# Designing a minibinder against RimP

The target is ribosome maturation factor RimP from Cyanobacteriota.

Target sequence: MPHPLTDDLETLARPVVVAAHLEVQSVEVLAHRIPLTVVVRVQRADGTDVNLDECAAVSGPLAEAIEASGLLTMAYVLEVSSPGIGEDLHSDRDFVSFRGFPVEVLRRDADGAEVRRTGLLLGRDDQVVQLNERGRILRIPRDDVLRVRLTQAPPDS

Starting binder sequence: SGRFLKASGGARQLMAIAAALLLAALQAAGSAEEVARLRQEIRRILFQARMIRRNEGEDDEELDREFDELEKEYEEADREFDEIEREAQ

Backbone model:
């Protein structure tokens, strides 16, 4: 059953998203989350993937419009979502911030083949990326690491 | 399957909510159902806060230190929560 504010939020979001040269795919209110979460899914009219810069650019104006409307008087999270956005970890801050989250590490093995390892991120230092793969601690030399990517959000209820 | 997040009170607001929920979970340690529910909410909020910190981009060493301390507190409590849930099974 859609949340009572869904239509109002969609009506509010549509002109903001169109001004950013995107389309609203859907608006959903996840009232069971703490805090309440508004998901605005966006897409390009031509079918090509929306990039992170485009999502970021629309998120500020969307947040401002929602605040100005007074529709939400409680703490909330606005999520602007698109299937085309990758969540790669790059900076030292990323590797501190996402400790404990599920990641996929694409690494090169001794034979030069690309191998994927998954597990919970334990961190990265100057020498290694560490992850917990089902209870085993893997230390992957940093020079062997090609990419570290968040594989999923924490479990939903 | 990516996303960009904003919180009405920023990452600091989410951290405060997570800390409050962690205290609630510690006080509810005798109720496995309540502990399990609060663990899910805390994990979700910490994930959201990490994503918002990344998107905000500004250096704030004190906020990062506070976040690291909260994560450490959660990780220590998480082991205790595992035992509570296991004993309730």
């Amino acid at each position: 059953m859609p949340h009572p504010l869904t239509d109002d939020l969609e009506t509010l979001a549509r002109p903001v998203v169109v001004a950013a040269h995107l389309e609203v795919q859907s608006v959903e209110v996840l009232a069971h989350r703490i805090p309440l979460t508004v998901v605005v899914r966006v897409q390009r009219a031509d079918g090509t993937d929306v990039n992170l810069d485009e999502c970021a650019a629309v998120s500020g104006p969307l947040a401002e419009a929602i605040e100005a409307s007074g529709l939400l008087t409680m703490a909330y999270v606005l999520e602007v979502s698109s299937p085309g956005i990758g969540e790669d970890l790059h900076s030292d801050r990323d590797f501190v911030s996402f400790r404990g989250f599920p990641v996929e590490v694409l690494r090169r093995d001794a034979d030069g083949a690309e191998v994927r390892r998954t597990g919970l991120l334990l961190g990265r230092d100057d020498q290694v990326v560490q992850l917990n793969e089902r209870g085993r601690i893997l230390r992957i030399p940093r020079d062997d690491v090609l990419r570290v990517r968040l594989t999923q959000a924490p479990p939903d209820s | 399957s990516g996303r960009f997040l904003k919180a009405s009170g920023g990452a600091r607001q989410l951290m405060a909510i997570a800390a409050a929920l962690l205290l609630a979970a510690l006080q509810a340690a005798g109720s496995a159902e309540e502990v399990a529910r609060l663990r899910q909410e805390i994990r979700r909020i910490l994930f959201q806060a990490r994503m918002i910190r990344r998107n905000e981009g500004e250096d704030d060493e004190e906020l990062d230190r506070e976040f690291d301390e909260l994560e450490k507190e959660y990780e220590e409590a998480d082991r205790e929560f595992d035992e509570i849930e296991r004993e309730a099974q």

All structures and binding changes here are computed from modelled interfaces rather than measured.

## The binder's strand and second helix

Binder Ala7, on the strand, only grazes target Tyr76 and Val77. Would swapping the starting design, our initial parent, for the A7L mutant improve binding?

Prediction: No, a setback, so the parent stays. The mutant cannot be placed reliably on the target, perhaps because leucine is too bulky for this spot.

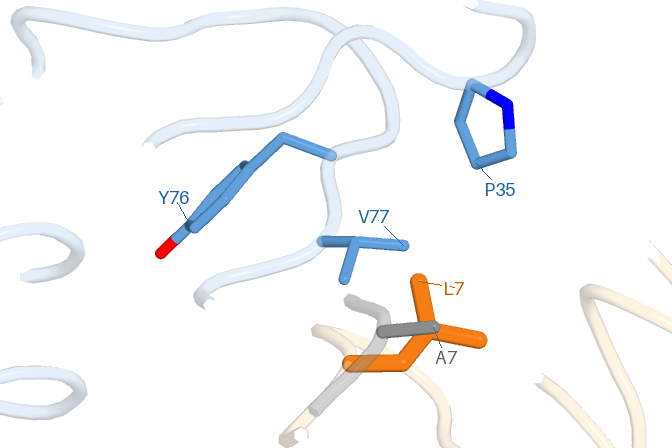
A7L, with the old side chain in gray, the new one in orange, and target Pro35, Tyr76 and Val77 in blue. Only one of the repeated predictions is pictured each time, with dashes for its possible hydrogen bonds; some don't hold up in repeat predictions, and the text doesn't count them.

On the second helix, binder Arg44 lies against the like-charged target Arg33 and forms a salt bridge with target Asp156. What does R44Q do to the strength of the complex?

Prediction: Nothing notable, and Arg44 stays. Gln44 rests against target Arg33 and Pro155, while binder Glu41 loses touch with target Ile34. Removing the charge may relieve a repulsion but sacrifice a comparable attraction.

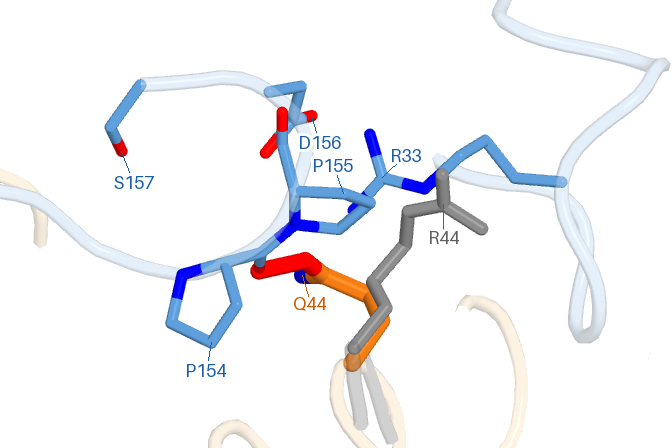
R44Q beside target Arg33, Pro155 and Asp156.

Binder Lys6 touches target Ser59 and Gly60 and pairs its backbone with target Leu78. Binder Glu41 meets target Ile34, and binder Asp78, on the third helix, has no lasting contact. Is K6Y/E41Q/D78Y likely to hurt the interaction?

Prediction: No, it should help, and this mutant becomes the parent. Tyr6 keeps the backbone bond and lies against target Ala63, Tyr76 and Leu78. Binder Gln41 only brushes Ile34, and binder Tyr78 finds no steady partner. Binder Ile17 gains target Pro35, while binder Arg3, Phe4 and Ile45 lose target Ser81, Leu52 and Ile34, respectively. An aromatic ring covering a largely nonpolar patch is a plausible benefit, but the mutations' effects cannot be separated.

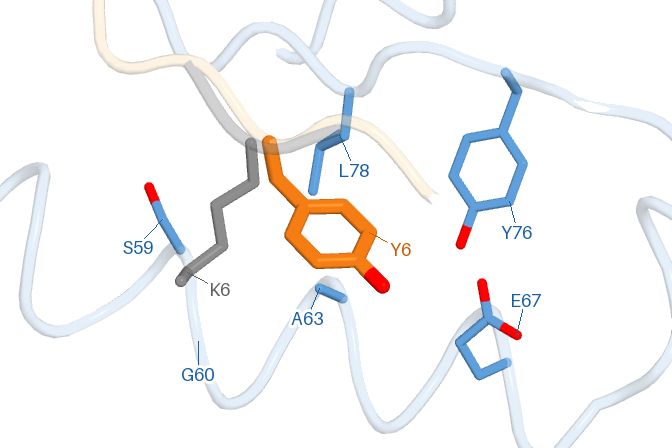
K6Y among target Ser59, Gly60, Ala63, Tyr76 and Leu78.

Binder Asn55, on the second helix, makes no consistent contact with the target. Is N55Q a gain, a loss or neutral for binding?

Prediction: A gain, and it is carried forward. Gln55 has no steady partner either. Binder Arg3 regains target Ser81, but the contacts do not clearly explain the improvement.

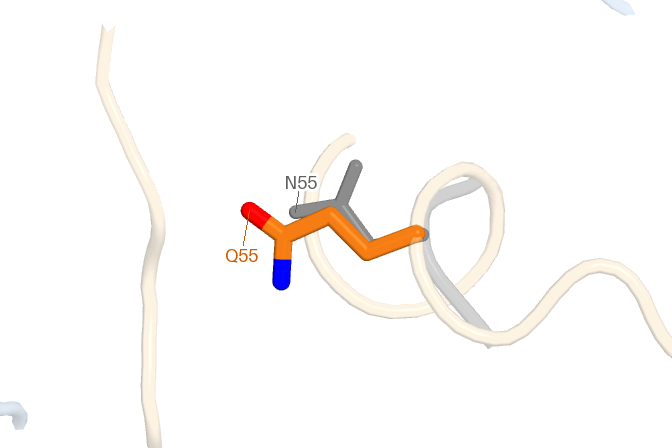
N55Q, with no target residue near enough to draw.

On the strand, binder Phe4 sits against Cys55, Ala56 and Ser59 of a target helix and shares a backbone hydrogen bond with target Val80. What is the binding verdict on F4W?

Prediction: Favorable, with stronger binding expected, so Trp4 joins the parent. It keeps those contacts and adds target Leu52. Fuller coverage of the helix may help, although phenylalanine also reaches Leu52 in the starting design.

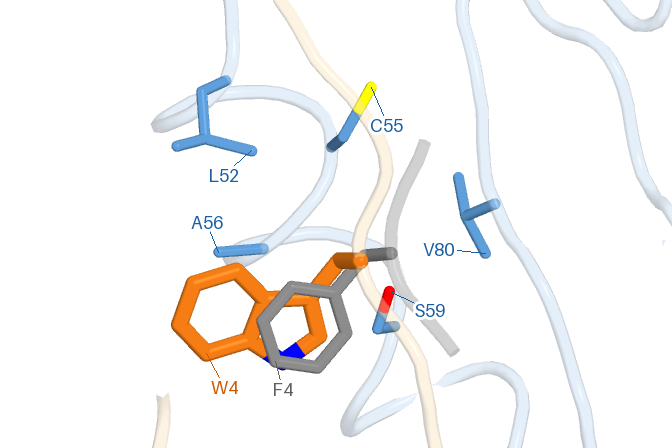
F4W beside target Leu52, Cys55, Ala56, Ser59 and Val80.

## The strand, its flanking loops and the first helix

Binder Ala7 skims target Tyr76 and Val77, while binder Ser8 nestles against Tyr76, hydrogen-bonding to its backbone through both backbone and side chain. Binder Arg43, on the second helix, just reaches target Phe101 and Pro155. Is A7V/S8T/R43M an improvement or a regression?

Prediction: A large regression, and the parent stands. No dependable binding arrangement emerges. Valine and threonine branch close to the backbone and might crowd the pairing with Tyr76, but no single mutation can be blamed.

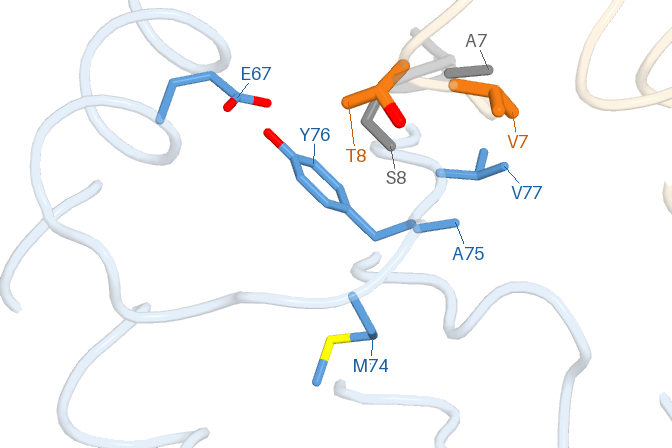
A7V/S8T near target Ala75, Tyr76 and Val77, with the mutant overlaid on the parent's pose.

Binder Leu5, in the middle of the strand, leans on target Glu79. Would replacing the parent with the L5H mutant improve binding?

Prediction: No, a severe setback, so Leu5 remains. The mutant's position on the target is uncertain. Despite the acidic neighbor, the site seems to suit leucine's nonpolar shape better than a flat, polar ring.

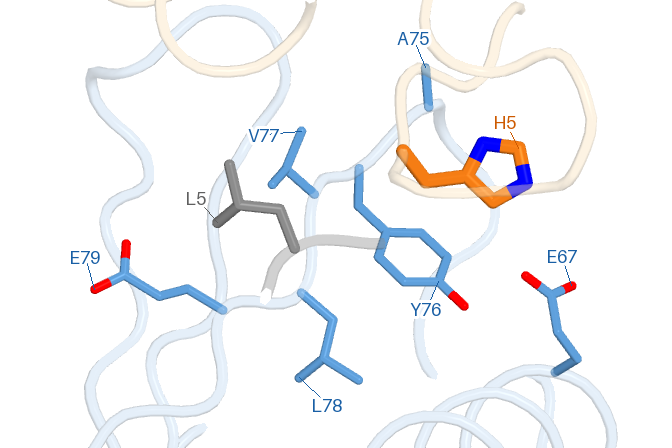
L5H near target Val77, Leu78 and Glu79, with the mutant overlaid on the parent's pose.

Binder Ile17, on the first helix, rests on target Pro35. How does I17V affect the strength of the complex?

Prediction: It weakens it greatly, and Ile17 is kept. No convincing bound structure results. Losing a methyl group could loosen the fit against Pro35 or within the binder, though this contact hardly explains so large an effect.

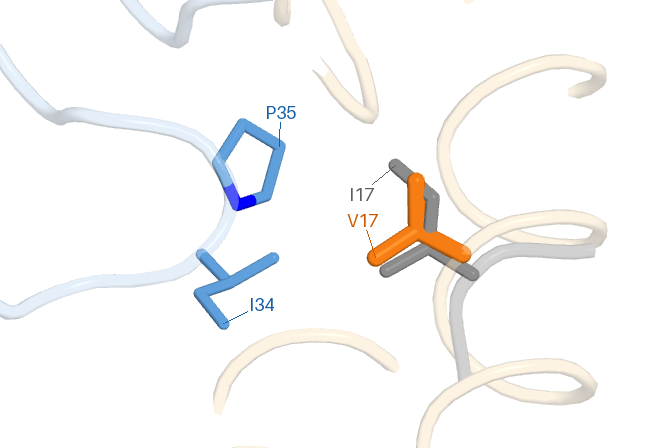
I17V near target Ile34 and Pro35, with the mutant overlaid on the parent's pose.

Binder Ser1, at the chain's tip, lightly contacts target Val50, Asn51, Leu52, Ile85 and Gly86. Is S1V likely to hurt the interaction?

Prediction: No, it probably stays the same, and the parent is unchanged. Val1 brushes a shifted patch that includes target Ser82, Pro83, Ile85 and Thr151, and binder Gly2 gains a backbone hydrogen bond to Ile85. Either side chain may be too loosely engaged to matter.

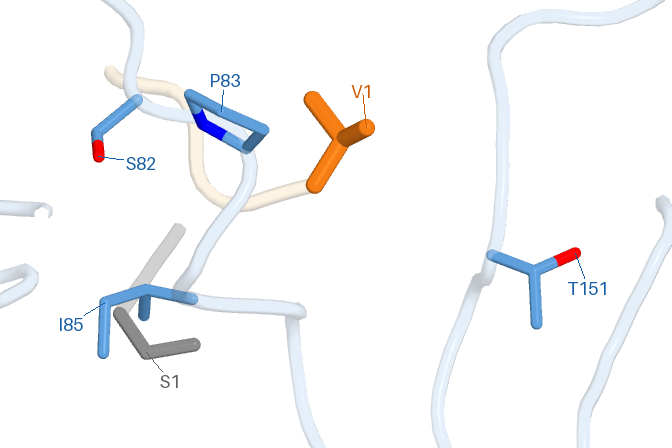
S1V near target Ser82, Pro83, Ile85 and Thr151, with the parent overlaid on the mutant's pose.

## The target's acidic residues

In the parent, binder Arg3 lies along target Glu79 and forms a salt bridge with it. Does R3V count as a gain, a loss or neutral?

Prediction: A loss, so Arg3 stays. Val3 still touches Glu79 but cannot pair with its charge, which likely accounts for the decline.

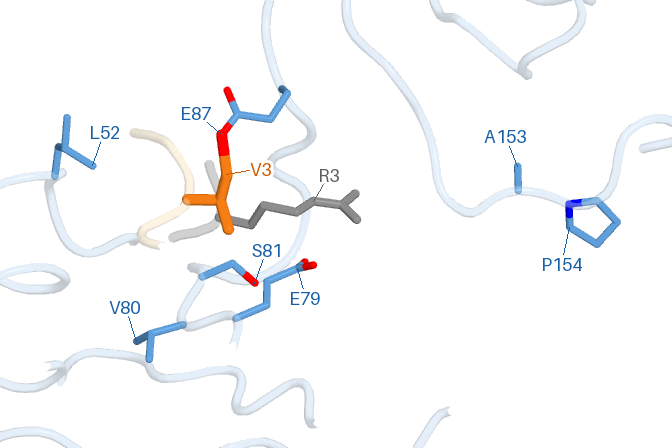
R3V beside target Glu79, Ser81 and Glu87.

Binder Arg54, on the second helix, forms salt bridges with target Glu87 and Asp94 and a hydrogen bond to the backbone of target Asp88. What is the verdict on R54K?

Prediction: Indifferent, with no real change, and Arg54 is retained. Lys54 keeps the Asp88 and Asp94 bonds, loses the Glu87 bridge and settles against target Leu89 and Asp94. Binder Phe47 also picks up target Ala153. Either positive side chain appears to serve this acidic patch.

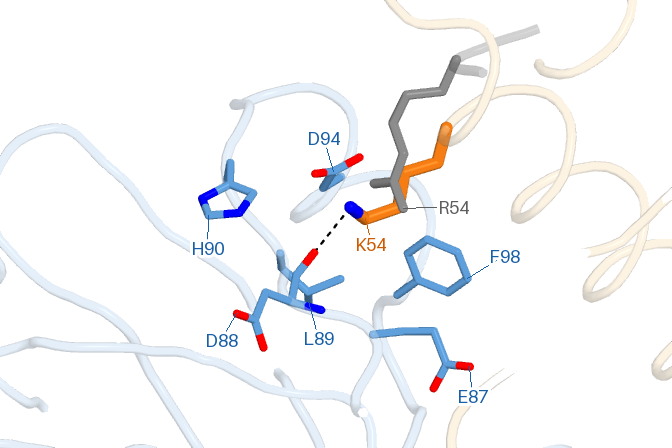
R54K among target Glu87, Asp88, Leu89 and Asp94.

Back on the strand, binder Leu5 rests against target Glu79. Is L5M an improvement or a regression over the parent?

Prediction: A regression, and it is dropped. Met5 still meets Glu79, so the contacts offer no explanation. With histidine also faring poorly, leucine's branched shape may matter as well as its hydrophobicity.

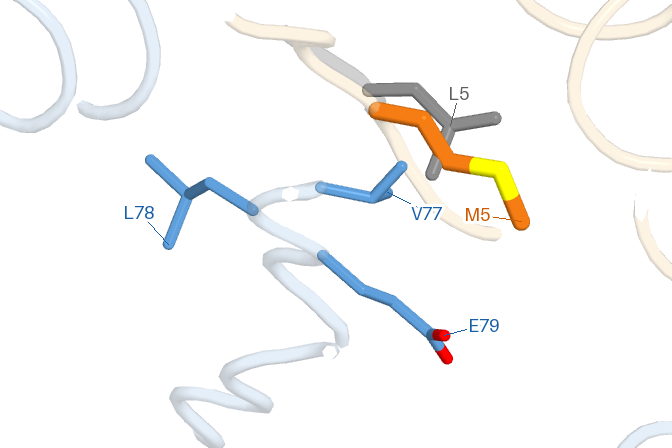
L5M beside target Val77, Leu78 and Glu79.

## The target's strand and neighboring helix

Binder Gln48, on the second helix, sits against target Val77. Would trading the parent for the Q48M mutant improve binding?

Prediction: Yes, an improvement, making this the new parent. Met48 holds the Val77 contact, although binder Ile45 leaves target Pro35 and binder Arg54 loses its bridge to target Asp94. Methionine offers similar reach without a polar amide, which probably suits the greasy valine better.

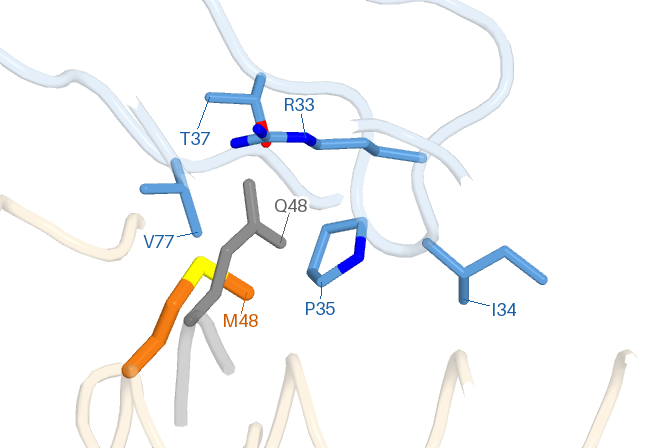
Q48M near target Ile34, Pro35 and Val77.

Binder Met48 now presses on target Val77. What does M48L do to the strength of the complex?

Prediction: It weakens it sharply, so Met48 stays. Leu48 scarcely reaches Val77, and binder Arg3 loses a salt bridge with target Glu87. Binder Arg50, Met51 and Arg54 gain contacts with target Ser97, Phe98 and Asp94, respectively, without making up the difference. Since glutamine and methionine both reach Val77, a long, unbranched side chain seems important.

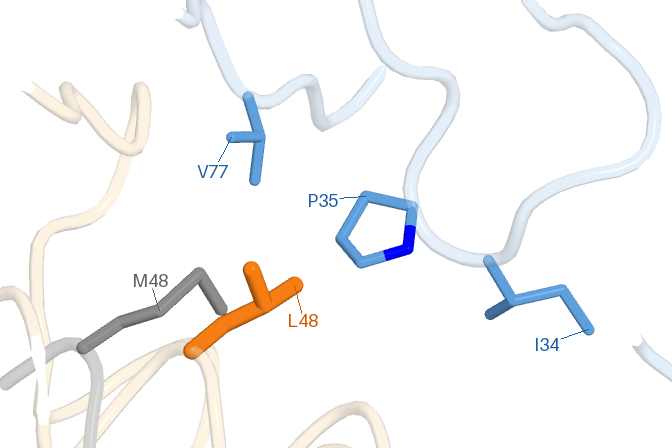
M48L beside target Ile34, Pro35 and Val77.

Binder Trp4 covers target Leu52, Cys55, Ala56 and Ser59 and pairs its backbone with target Val80. Is the reversion W4F likely to hurt the interaction?

Prediction: No, binding probably stays the same, and the parent keeps Trp4. Phe4 makes the same contacts, this time including Leu52. Tryptophan's earlier advantage may therefore depend on the rest of the binder.

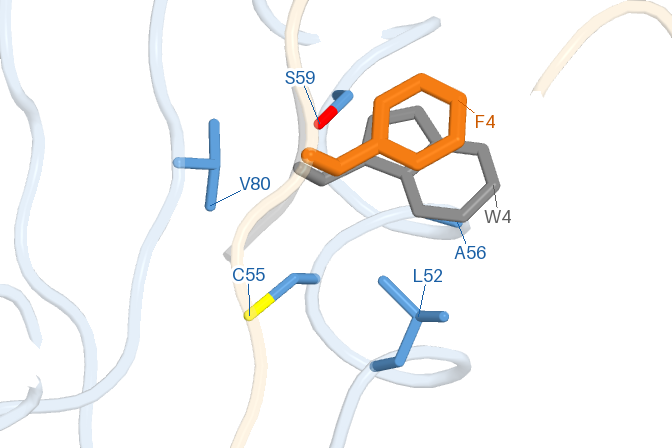
W4F beside target Leu52, Cys55, Ala56, Ser59 and Val80.

## The whole interface

The best design carries F4W/K6Y/E41Q/Q48M/N55Q/D78Y. It is predicted to bind far better than the starting design, and its interface is modelled with confidence.

Final binder sequence: SGRWLYASGGARQLMAIAAALLLAALQAAGSAEEVARLRQQIRRILFMARMIRRQEGEDDEELDREFDELEKEYEEAYREFDEIEREAQ

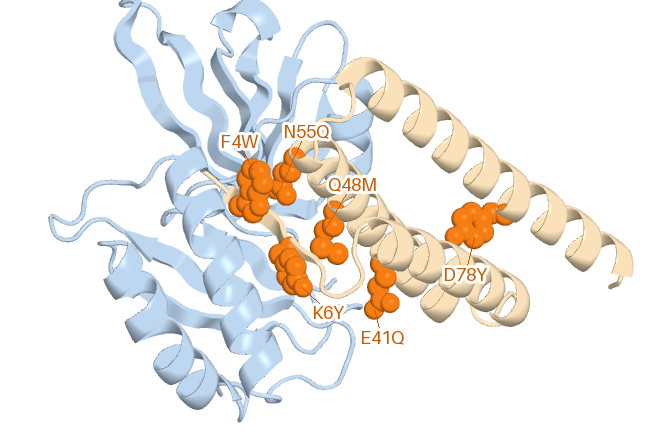
The final complex, with the target in pale blue, the binder in pale orange and the side chains that differ from the start as orange spheres.

The predictions favor a binder that pairs its backbone with the target's strand and flanking loops, joining binder positions 2, 4, 6 and 8 to target Ser82, Val80, Leu78 and Tyr76. Along this stretch, they favor arginine at 3 for target Glu79 or Glu87, tryptophan or phenylalanine at 4 against the target helix, leucine at 5 and a small alanine at 7. Binder Tyr6 and Ser8 fit well, though neither position is tested alone.

On the binder's helices, the predictions favor isoleucine at 17 against target Pro35 and a long, nonpolar methionine at 48 against target Val77. Arginine and lysine serve equally at 54, and glutamine is preferred to asparagine at 55 for unclear reasons. They argue against removing the charge at 3, putting histidine or methionine at 5, adding bulk at 7, shortening the side chain at 17 or using leucine at 48.